The starting design was a nanobody directed at a DUF2283 domain-containing protein from Methanobacteriaceae, and it sat against the target's β-strands using all three binding loops (CDRs).

Target sequence: MTITNSIEWEYDINGDSMFINEMEPYEYKESIEITDDIILDLDVNNKVVALEILDVSEVFGIEKKYIEQYLESIEADIITTDKLISIKALFTFSLDDESVPKVLDETTENDMGLLIPKTHLTTPAYAK

Starting nanobody: EVQLVESGGGLVQPGGSLRLSCAASDYTIRIFFMGWYRQAPGKGREFVAAISGRGRINYADSVKGRFTISRDNSKNTVYLQMNSLRAEDTAVYYCAAVLDDVYGGEYWGQGTQVTVSS

Predicted complex (target, then binder):
Amino acid sequence: MTITNSIEWEYDINGDSMFINEMEPYEYKESIEITDDIILDLDVNNKVVALEILDVSEVFGIEKKYIEQYLESIEADIITTDKLISIKALFTFSLDDESVPKVLDETTENDMGLLIPKTHLTTPAYAK
Amino acid sequence: EVQLVESGGGLVQPGGSLRLSCAASDYTIRIFFMGWYRQAPGKGREFVAAISGRGRINYADSVKGRFTISRDNSKNTVYLQMNSLRAEDTAVYYCAAVLDDVYGGEYWGQGTQVTVSS
């Protein structure tokens, strides 16, 4: 069973970090580091409710000044087994009227054996 | 052991059409992202078109209105219909995929040549 959450995001250019969170209210419980630069936040029910990305310009290879202005959409899948936690994320940027996808694909050990449902995070469609 | 197999390339005159396909060898594996990239001689590899596992479609601006990507969800296969081809579309076209699975990685095909020449 896949849980789907609509998300919003905010980029902090001074810290070069992005916080991506579920639009519905949630009660934060704990975080899991996938890598030094990618962190998942879980709510009290072990649902994935947020994604934090550090060193965003390095992670995507995009200059900081373009990130907030040109990011159009985010979608991500979080997939867990008893051994592994994986994130697949697609960030779509519009640079000079050209759509450019950037894909993250990172996996870490599920040392605590967390039971996290397969989760899909997505930015909603909205009028411009 | 997933392999991507491209087909449909060839020689065509300007204004012509070609249809590329890319099939994943293992139909049981879910795909997070499948897309087309191209590389012309002396240039870097550039994005052309992609479709996510949930149907989000993106095009490079240079191909919008001329190229159409589509997917056969039952067979892990994507198609690129290329119409109104121009000389600048000449390149080796590569299919790429990211799996929707804990054992990840980027997978690339061997490439198929598209040549647009009078």
């Amino acid at each position: 069973m896949t849980i789907t959450n609509s998300i919003e995001w905010e980029y902090d250019i001074n810290g070069d970090s992005m916080f991506i969170n579920e639009m519905e209210p949630y009660e934060y419980k704990e975080s899991i580091e996938i890598t030094d630069d990618i962190i998942l936040d879980l709510d009290v029910n072990n649902k994935v409710v947020a994604l934090e990305i550090l060193d965003v310009s390095e992670v995507f290879g995009i200059e900081k000044k373009y990130i907030e202005q040109y990011l159009e959409s985010i979608e991500a899948d979080i997939i867990t087994t008893d051994k592994l936690i994986s994130i697949k994320a697609l960030f779509t940027f519009s640079l000079d009227d050209e759509s450019v996808p950037k894909v993250l694909d990172e996996t870490t050990e599920n040392d605590m054996g967390l039971l996290i449902p397969k989760t899909h995070l997505t930015t909603p469609a909205y009028a411009k | 052991e997933v392999q991507l197999v491209e087909s449909g390339g060839g020689l065509v005159q300007p204004g012509g059409s070609l249809r590329l396909s890319c099939a994943a060898s293992d139909y049981t594996i879910r795909i997070f992202f499948m897309g087309w990239y191209r590389q012309a001689p002396g240039k870097g590899r550039e994005f052309v078109a992609a479709i996510s596992g949930r149907g989000r479609i993106n095009y490079a601006d240079s191909v919008k209105g001329r190229f159409t990507i589509s997917r056969d969800n039952s067979k892990n296969t994507v198609y690129l219909q290329m119409n109104s081809l121009r000389a600048e579309d000449t390149a080796v076209y590569y299919c790429a995929a990211v799996l929707d699975d804990v054992y990840g990685g980027e997978y690339w095909g061997q490439g198929t040549q598209v040549t647009v020449s009078s």

All structures and rankings came from computational prediction, and none was confirmed by experiment. Numbering is sequential along each chain and follows no antibody scheme.

The binder's CDR1 placed Phe32 and Phe33 around target Leu90, while CDR2 directed Arg54 and Arg56 at target Asp77 and Glu75. CDR3 made backbone hydrogen bonds to the target's strands, with binder Val102 resting on target Ile79, Thr81, Leu84 and Ser86. Each candidate carried replacements in the binder and was compared with the template, the best design up to that point.

The first candidate, Phe33Leu, changed a CDR1 ring that lay against target Leu90, Pro101 and Val103. It ranked far lower, and no reliable binding mode emerged. Leucine is also hydrophobic, but it was probably too small to cover this nonpolar patch.

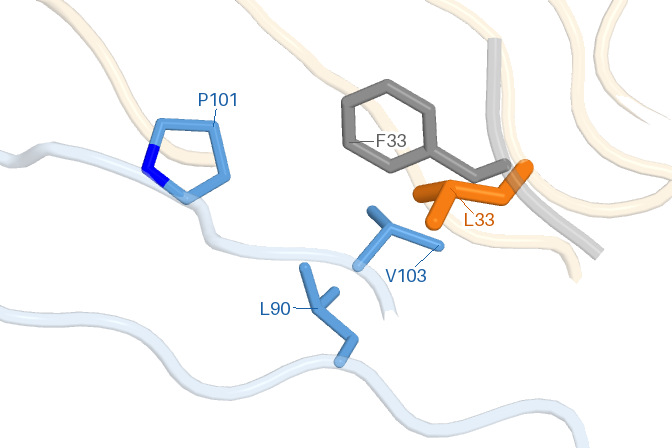
Phe33Leu overlaid on the template's pose near target Leu90, Pro101 and Val103, with the old side chain gray, the new one orange and target residues blue. The close-ups each come from a single predicted structure, whose polar contacts are dashed; the description keeps to bonds found in a majority of the models.

Gly105Arg added a side chain to a CDR3 residue whose backbone hydrogen-bonded to target Asp105. The candidate ranked far worse and could not be placed with confidence. Although arginine complements aspartate in charge, the loop may have needed glycine's small size or flexibility.

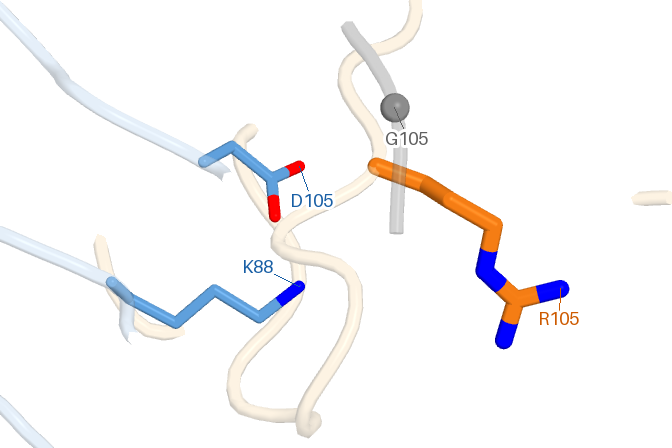
Gly105Arg overlaid on the template's pose near target Lys88 and Asp105.

Arg54Tyr replaced a CDR2 residue that formed a salt bridge with target Asp77 and both touched and hydrogen-bonded to target His120. This candidate ranked better and became the template. Tyrosine lay against both residues and hydrogen-bonded to Asp77, although binder Leu99 lost its backbone bond to target Lys88. A rigid ring with a polar tip may have fitted this site better than a flexible cation.

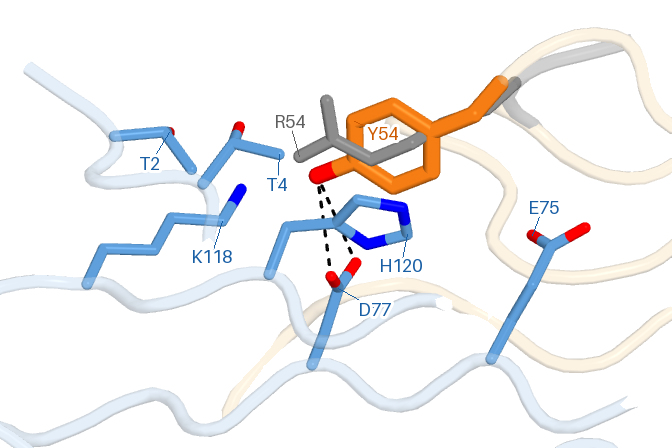
Arg54Tyr with target Glu75, Asp77, Lys118 and His120.

Tyr54Asp + Tyr103Trp altered that new tyrosine along with a CDR3 ring resting on target Leu84. The pair ranked far lower, with no dependable pose. An aspartate near target Glu75 and Asp77 could have been repelled, and tryptophan could have been too bulky, but the two effects were not separated.

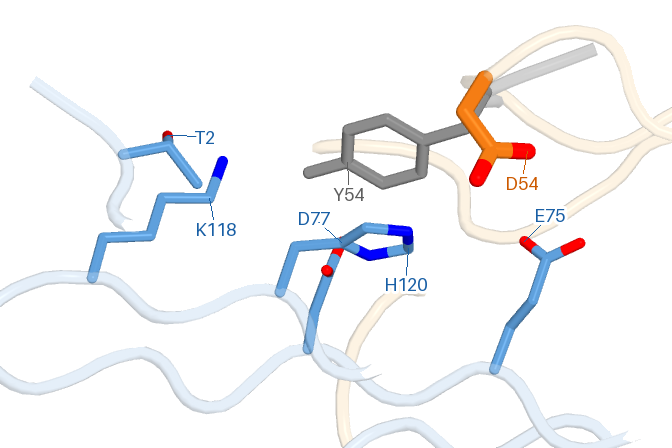
Tyr54Asp overlaid on the template's pose near target Glu75, Asp77 and His120.

In Tyr54Met + Asp100Phe, the same tyrosine was exchanged together with a CDR3 aspartate that touched target Ile79, lay against the like-charged Asp77 and paired with Lys118. The result ranked far worse, and its placement was uncertain. Neither new side chain could reproduce the former hydrogen bond or salt bridge, so either loss may have contributed.

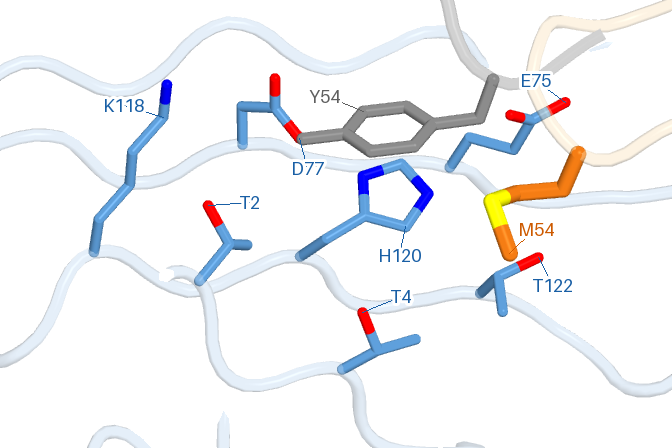
Tyr54Met with target Glu75, Asp77, Lys118 and His120.

Phe32Tyr added a hydroxyl to the CDR1 ring nestled among target Ala76, Asp77, Lys88, Ala89 and Leu90. It ranked far lower and yielded no trustworthy pose. The site was plausibly too snug for an extra polar group, which is costly to bury without a hydrogen-bond partner.

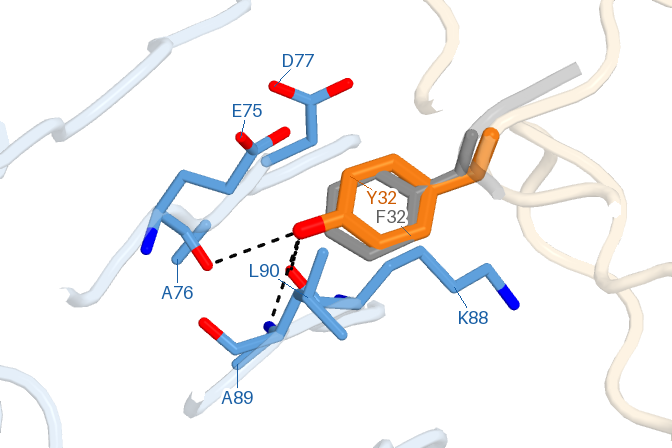
Phe32Tyr with target Ala76, Asp77, Lys88, Ala89 and Leu90.

Asn58Leu changed a CDR2 residue that, in the template, only grazed target Thr92 and Ser99. The candidate ranked higher, and the replacement was carried forward. Leucine settled against target Thr92 and Pro101, probably extending the nonpolar contact that binder Phe33 and Phe47 already made around that proline.

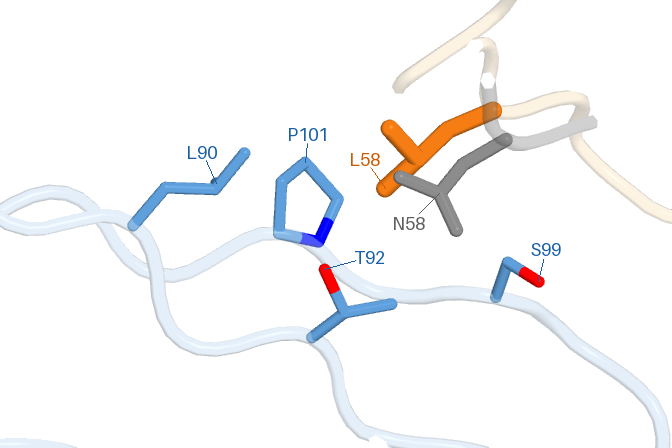
Asn58Leu with target Leu90, Thr92, Ser99 and Pro101.

Gly105His returned to the glycine whose backbone bonded to target Asp105. This candidate ranked worse. The bond survived, and contacts appeared elsewhere, including a salt bridge from binder Arg30 to target Asp77. The contacts therefore did not explain the decline, which might have reflected strain in the loop.

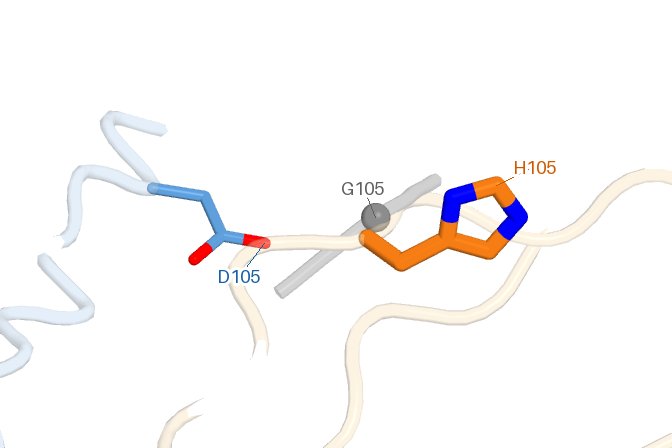
Gly105His with target Asp105.

Tyr54Met + Tyr59Arg replaced two CDR2 tyrosines, the first now resting on target His120 and the second only brushing target Ser99. The combination ranked lower. Met54 touched target Glu75 and His120, Arg59 remained peripheral, and binder Arg56 lost its salt bridge and packing with Glu75. That loss or the missing ring at position 54 may have mattered, though neither replacement was tested alone.

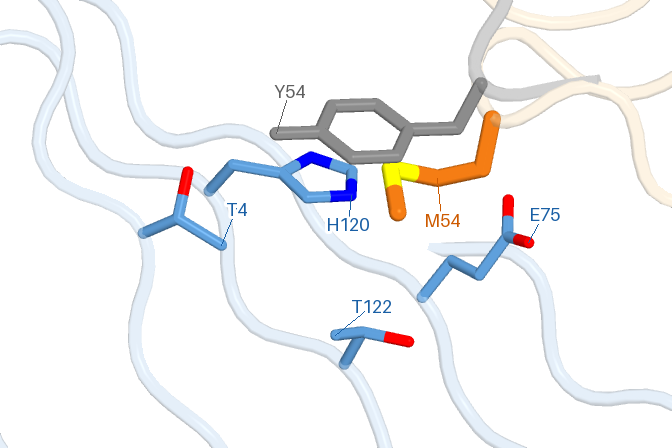
Tyr54Met with target Glu75 and His120.

Asp101Val altered a CDR3 residue that bonded to target Lys88 through its backbone. The ranking was essentially unchanged, and the template was retained. Valine kept the bond, as expected for a main-chain contact. Binder Leu99 and Tyr103 gained backbone bonds to target Lys88 and Ser86, respectively, perhaps offsetting the one lost between binder Val102 and target Thr107.

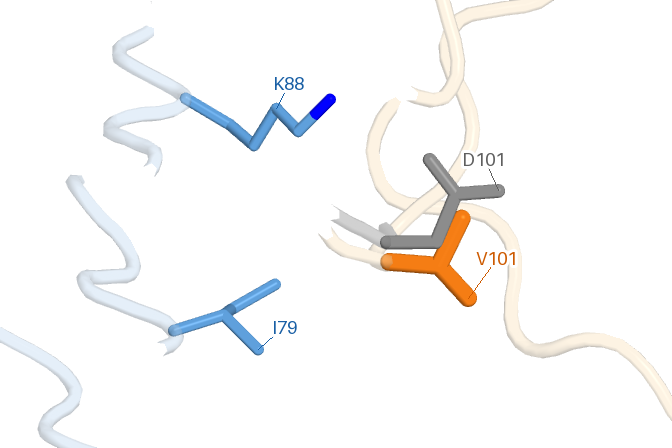
Asp101Val with target Ile79 and Lys88.

Arg56Ser + Gly104Lys exchanged a CDR2 arginine, which paired with target Glu75 and hydrogen-bonded to Ser73, and a CDR3 glycine that scarcely reached target Lys88 and Asp105. The candidate ranked better, and both replacements entered the template. Ser56 hydrogen-bonded to Glu75, while Lys104 lay along target Asp105 and Glu106 and formed a salt bridge with the latter. Target Lys88 also gained a salt bridge from binder Asp101 and a backbone bond from binder Tyr103. A cation on this acidic stretch was a plausible benefit, but the credit could not be divided.

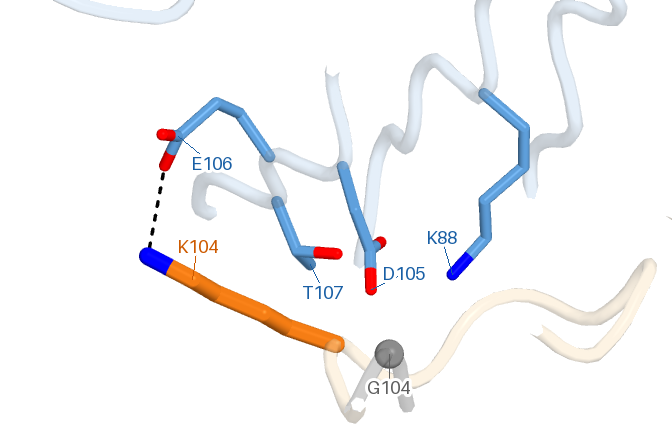
Gly104Lys with target Lys88, Asp105, Glu106 and Thr107.

Gly105Trp placed a large ring on the neighboring glycine, which still bonded to target Asp105. It ranked far worse. The pose shifted, the backbone bond disappeared and tryptophan made only glancing contact with target Lys88. Binder Phe32 and Leu58 lost their contacts with target Ala76 and Pro101, respectively, suggesting that the bulk had displaced the wider interface.

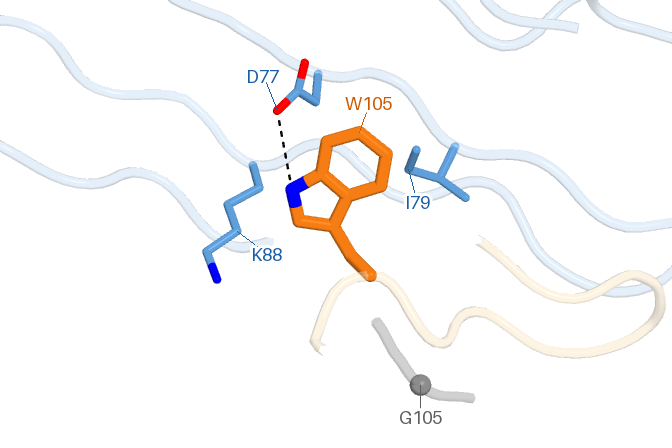
Gly105Trp, with the earlier binder overlaid on the new pose, near target Asp77, Ile79 and Lys88.

Val98Arg lengthened a CDR3 side chain that sat against target Val103 and Asp105. The candidate ranked lower. Arginine kept both contacts and added a salt bridge to Asp105, but binder Asp101 lost its backbone bond to target Lys88, and binder Phe32 no longer touched target Ala76. The added charge pair apparently did not repay the disturbance around it.

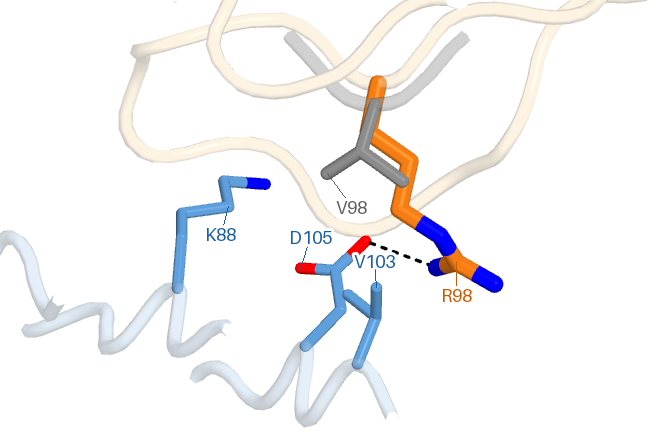
Val98Arg with target Lys88, Val103 and Asp105.

Asp101Ala + Gly105Asp changed two CDR3 residues with backbone bonds to target Lys88 and Asp105, respectively; the aspartate also paired with Lys88 by charge. Together they ranked worse. Both backbone bonds persisted, but the salt bridge was gone and a new acid stood near target Asp105. Valine's earlier tolerance at position 101 hinted that losing the glycine mattered more, although that test preceded the salt bridge.

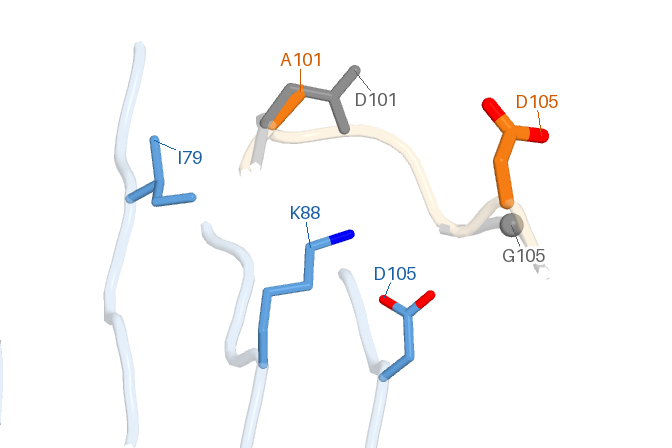
Asp101Ala + Gly105Asp with target Ile79, Lys88 and Asp105.

Phe32Leu put an aliphatic side chain in place of the ring spanning target Ala76, Asp77 and Lys88 through Leu90. This candidate ranked far lower. Leucine reached only Asp77 and Lys88, and binder Val98 and Asp100 lost contact with target Asp105 and Asp77, respectively. Hydrophobicity alone seemed insufficient without the ring's shape.

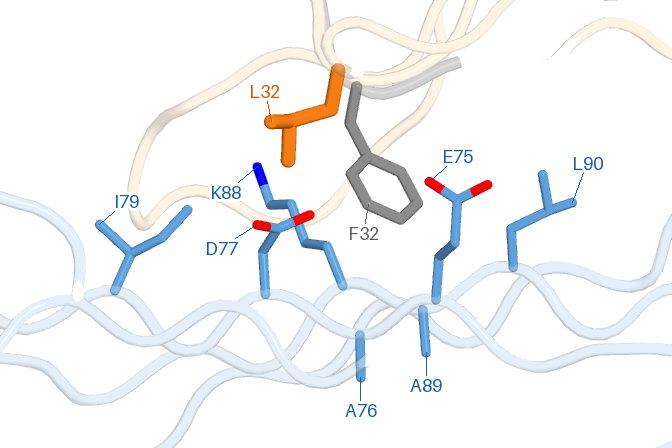
Phe32Leu with target Ala76, Asp77, Lys88, Ala89 and Leu90.

Asp100Tyr removed the binder acid that lay against target Asp77 and paired with target Lys118. It ranked far worse. Tyrosine touched target Asp77 and Ile79, but the salt bridge vanished, as did the contact of binder Phe32 with target Ala76. In line with the earlier pair containing Asp100Phe, a small acid appeared to suit this site better than a ring, despite the like charge nearby.

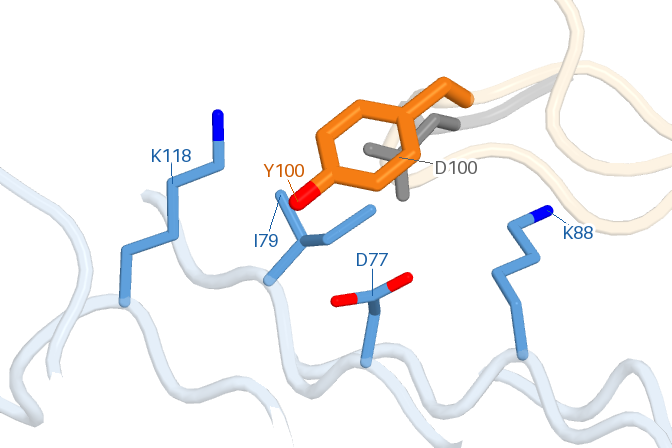
Asp100Tyr with target Asp77, Ile79, Lys88 and Lys118.

Phe32Ile introduced a β-branched residue where the ring met target Ala76, Asp77, Lys88, Ala89 and Leu90. The candidate ranked far lower. Isoleucine retained only Asp77 and Lys88, the pose moved, and binder Phe33 and Leu58 both left target Pro101. With the tyrosine and leucine results, this suggested that phenylalanine's close fit helped orient the whole binder.

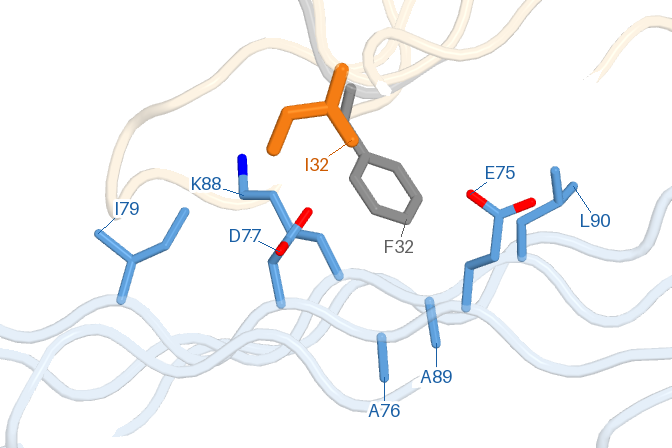
Phe32Ile with target Ala76, Asp77, Lys88, Ala89 and Leu90.

The best design overall carried Arg54Tyr + Arg56Ser + Asn58Leu + Gly104Lys. It ranked far higher than the starting nanobody, and its interface was predicted with confidence.

Final nanobody: EVQLVESGGGLVQPGGSLRLSCAASDYTIRIFFMGWYRQAPGKGREFVAAISGYGSILYADSVKGRFTISRDNSKNTVYLQMNSLRAEDTAVYYCAAVLDDVYKGEYWGQGTQVTVSS

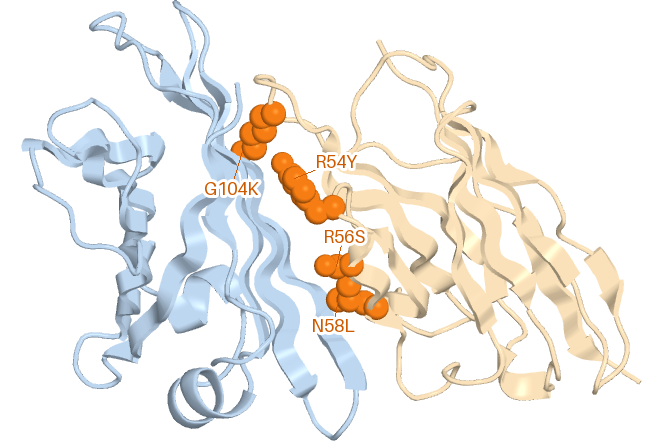
The final complex, with the target pale blue, the binder pale orange and the side chains that differ from the start as orange spheres.

For this target, the predictions favored a core of binder Phe32, fitted between target Ala76, Asp77 and Lys88 through Leu90, and binder Phe33, covering target Leu90, Pro101 and Val103. In CDR2, they favored tyrosine at position 54 against target Asp77 and His120, and leucine at 58 against target Thr92 and Pro101. In CDR3, they favored a compact valine at 98, an aspartate at 100 paired with target Lys118, and glycine at 105, with backbone bonds to the target's strands intact. Binder Ser56 facing target Glu75 and binder Lys104 facing target Glu106 were supported only as a pair, while binder Val102 made broad contact but was never varied.

The changes to avoid, according to the predictions, were aliphatic residues in place of either CDR1 phenylalanine, a hydroxyl on Phe32, a ring at position 100 and a side chain at position 105. Added positive charge was no general solution for the target's acidic residues: arginine ranked lower at both 98 and 105, where preserving the fit appeared to matter more.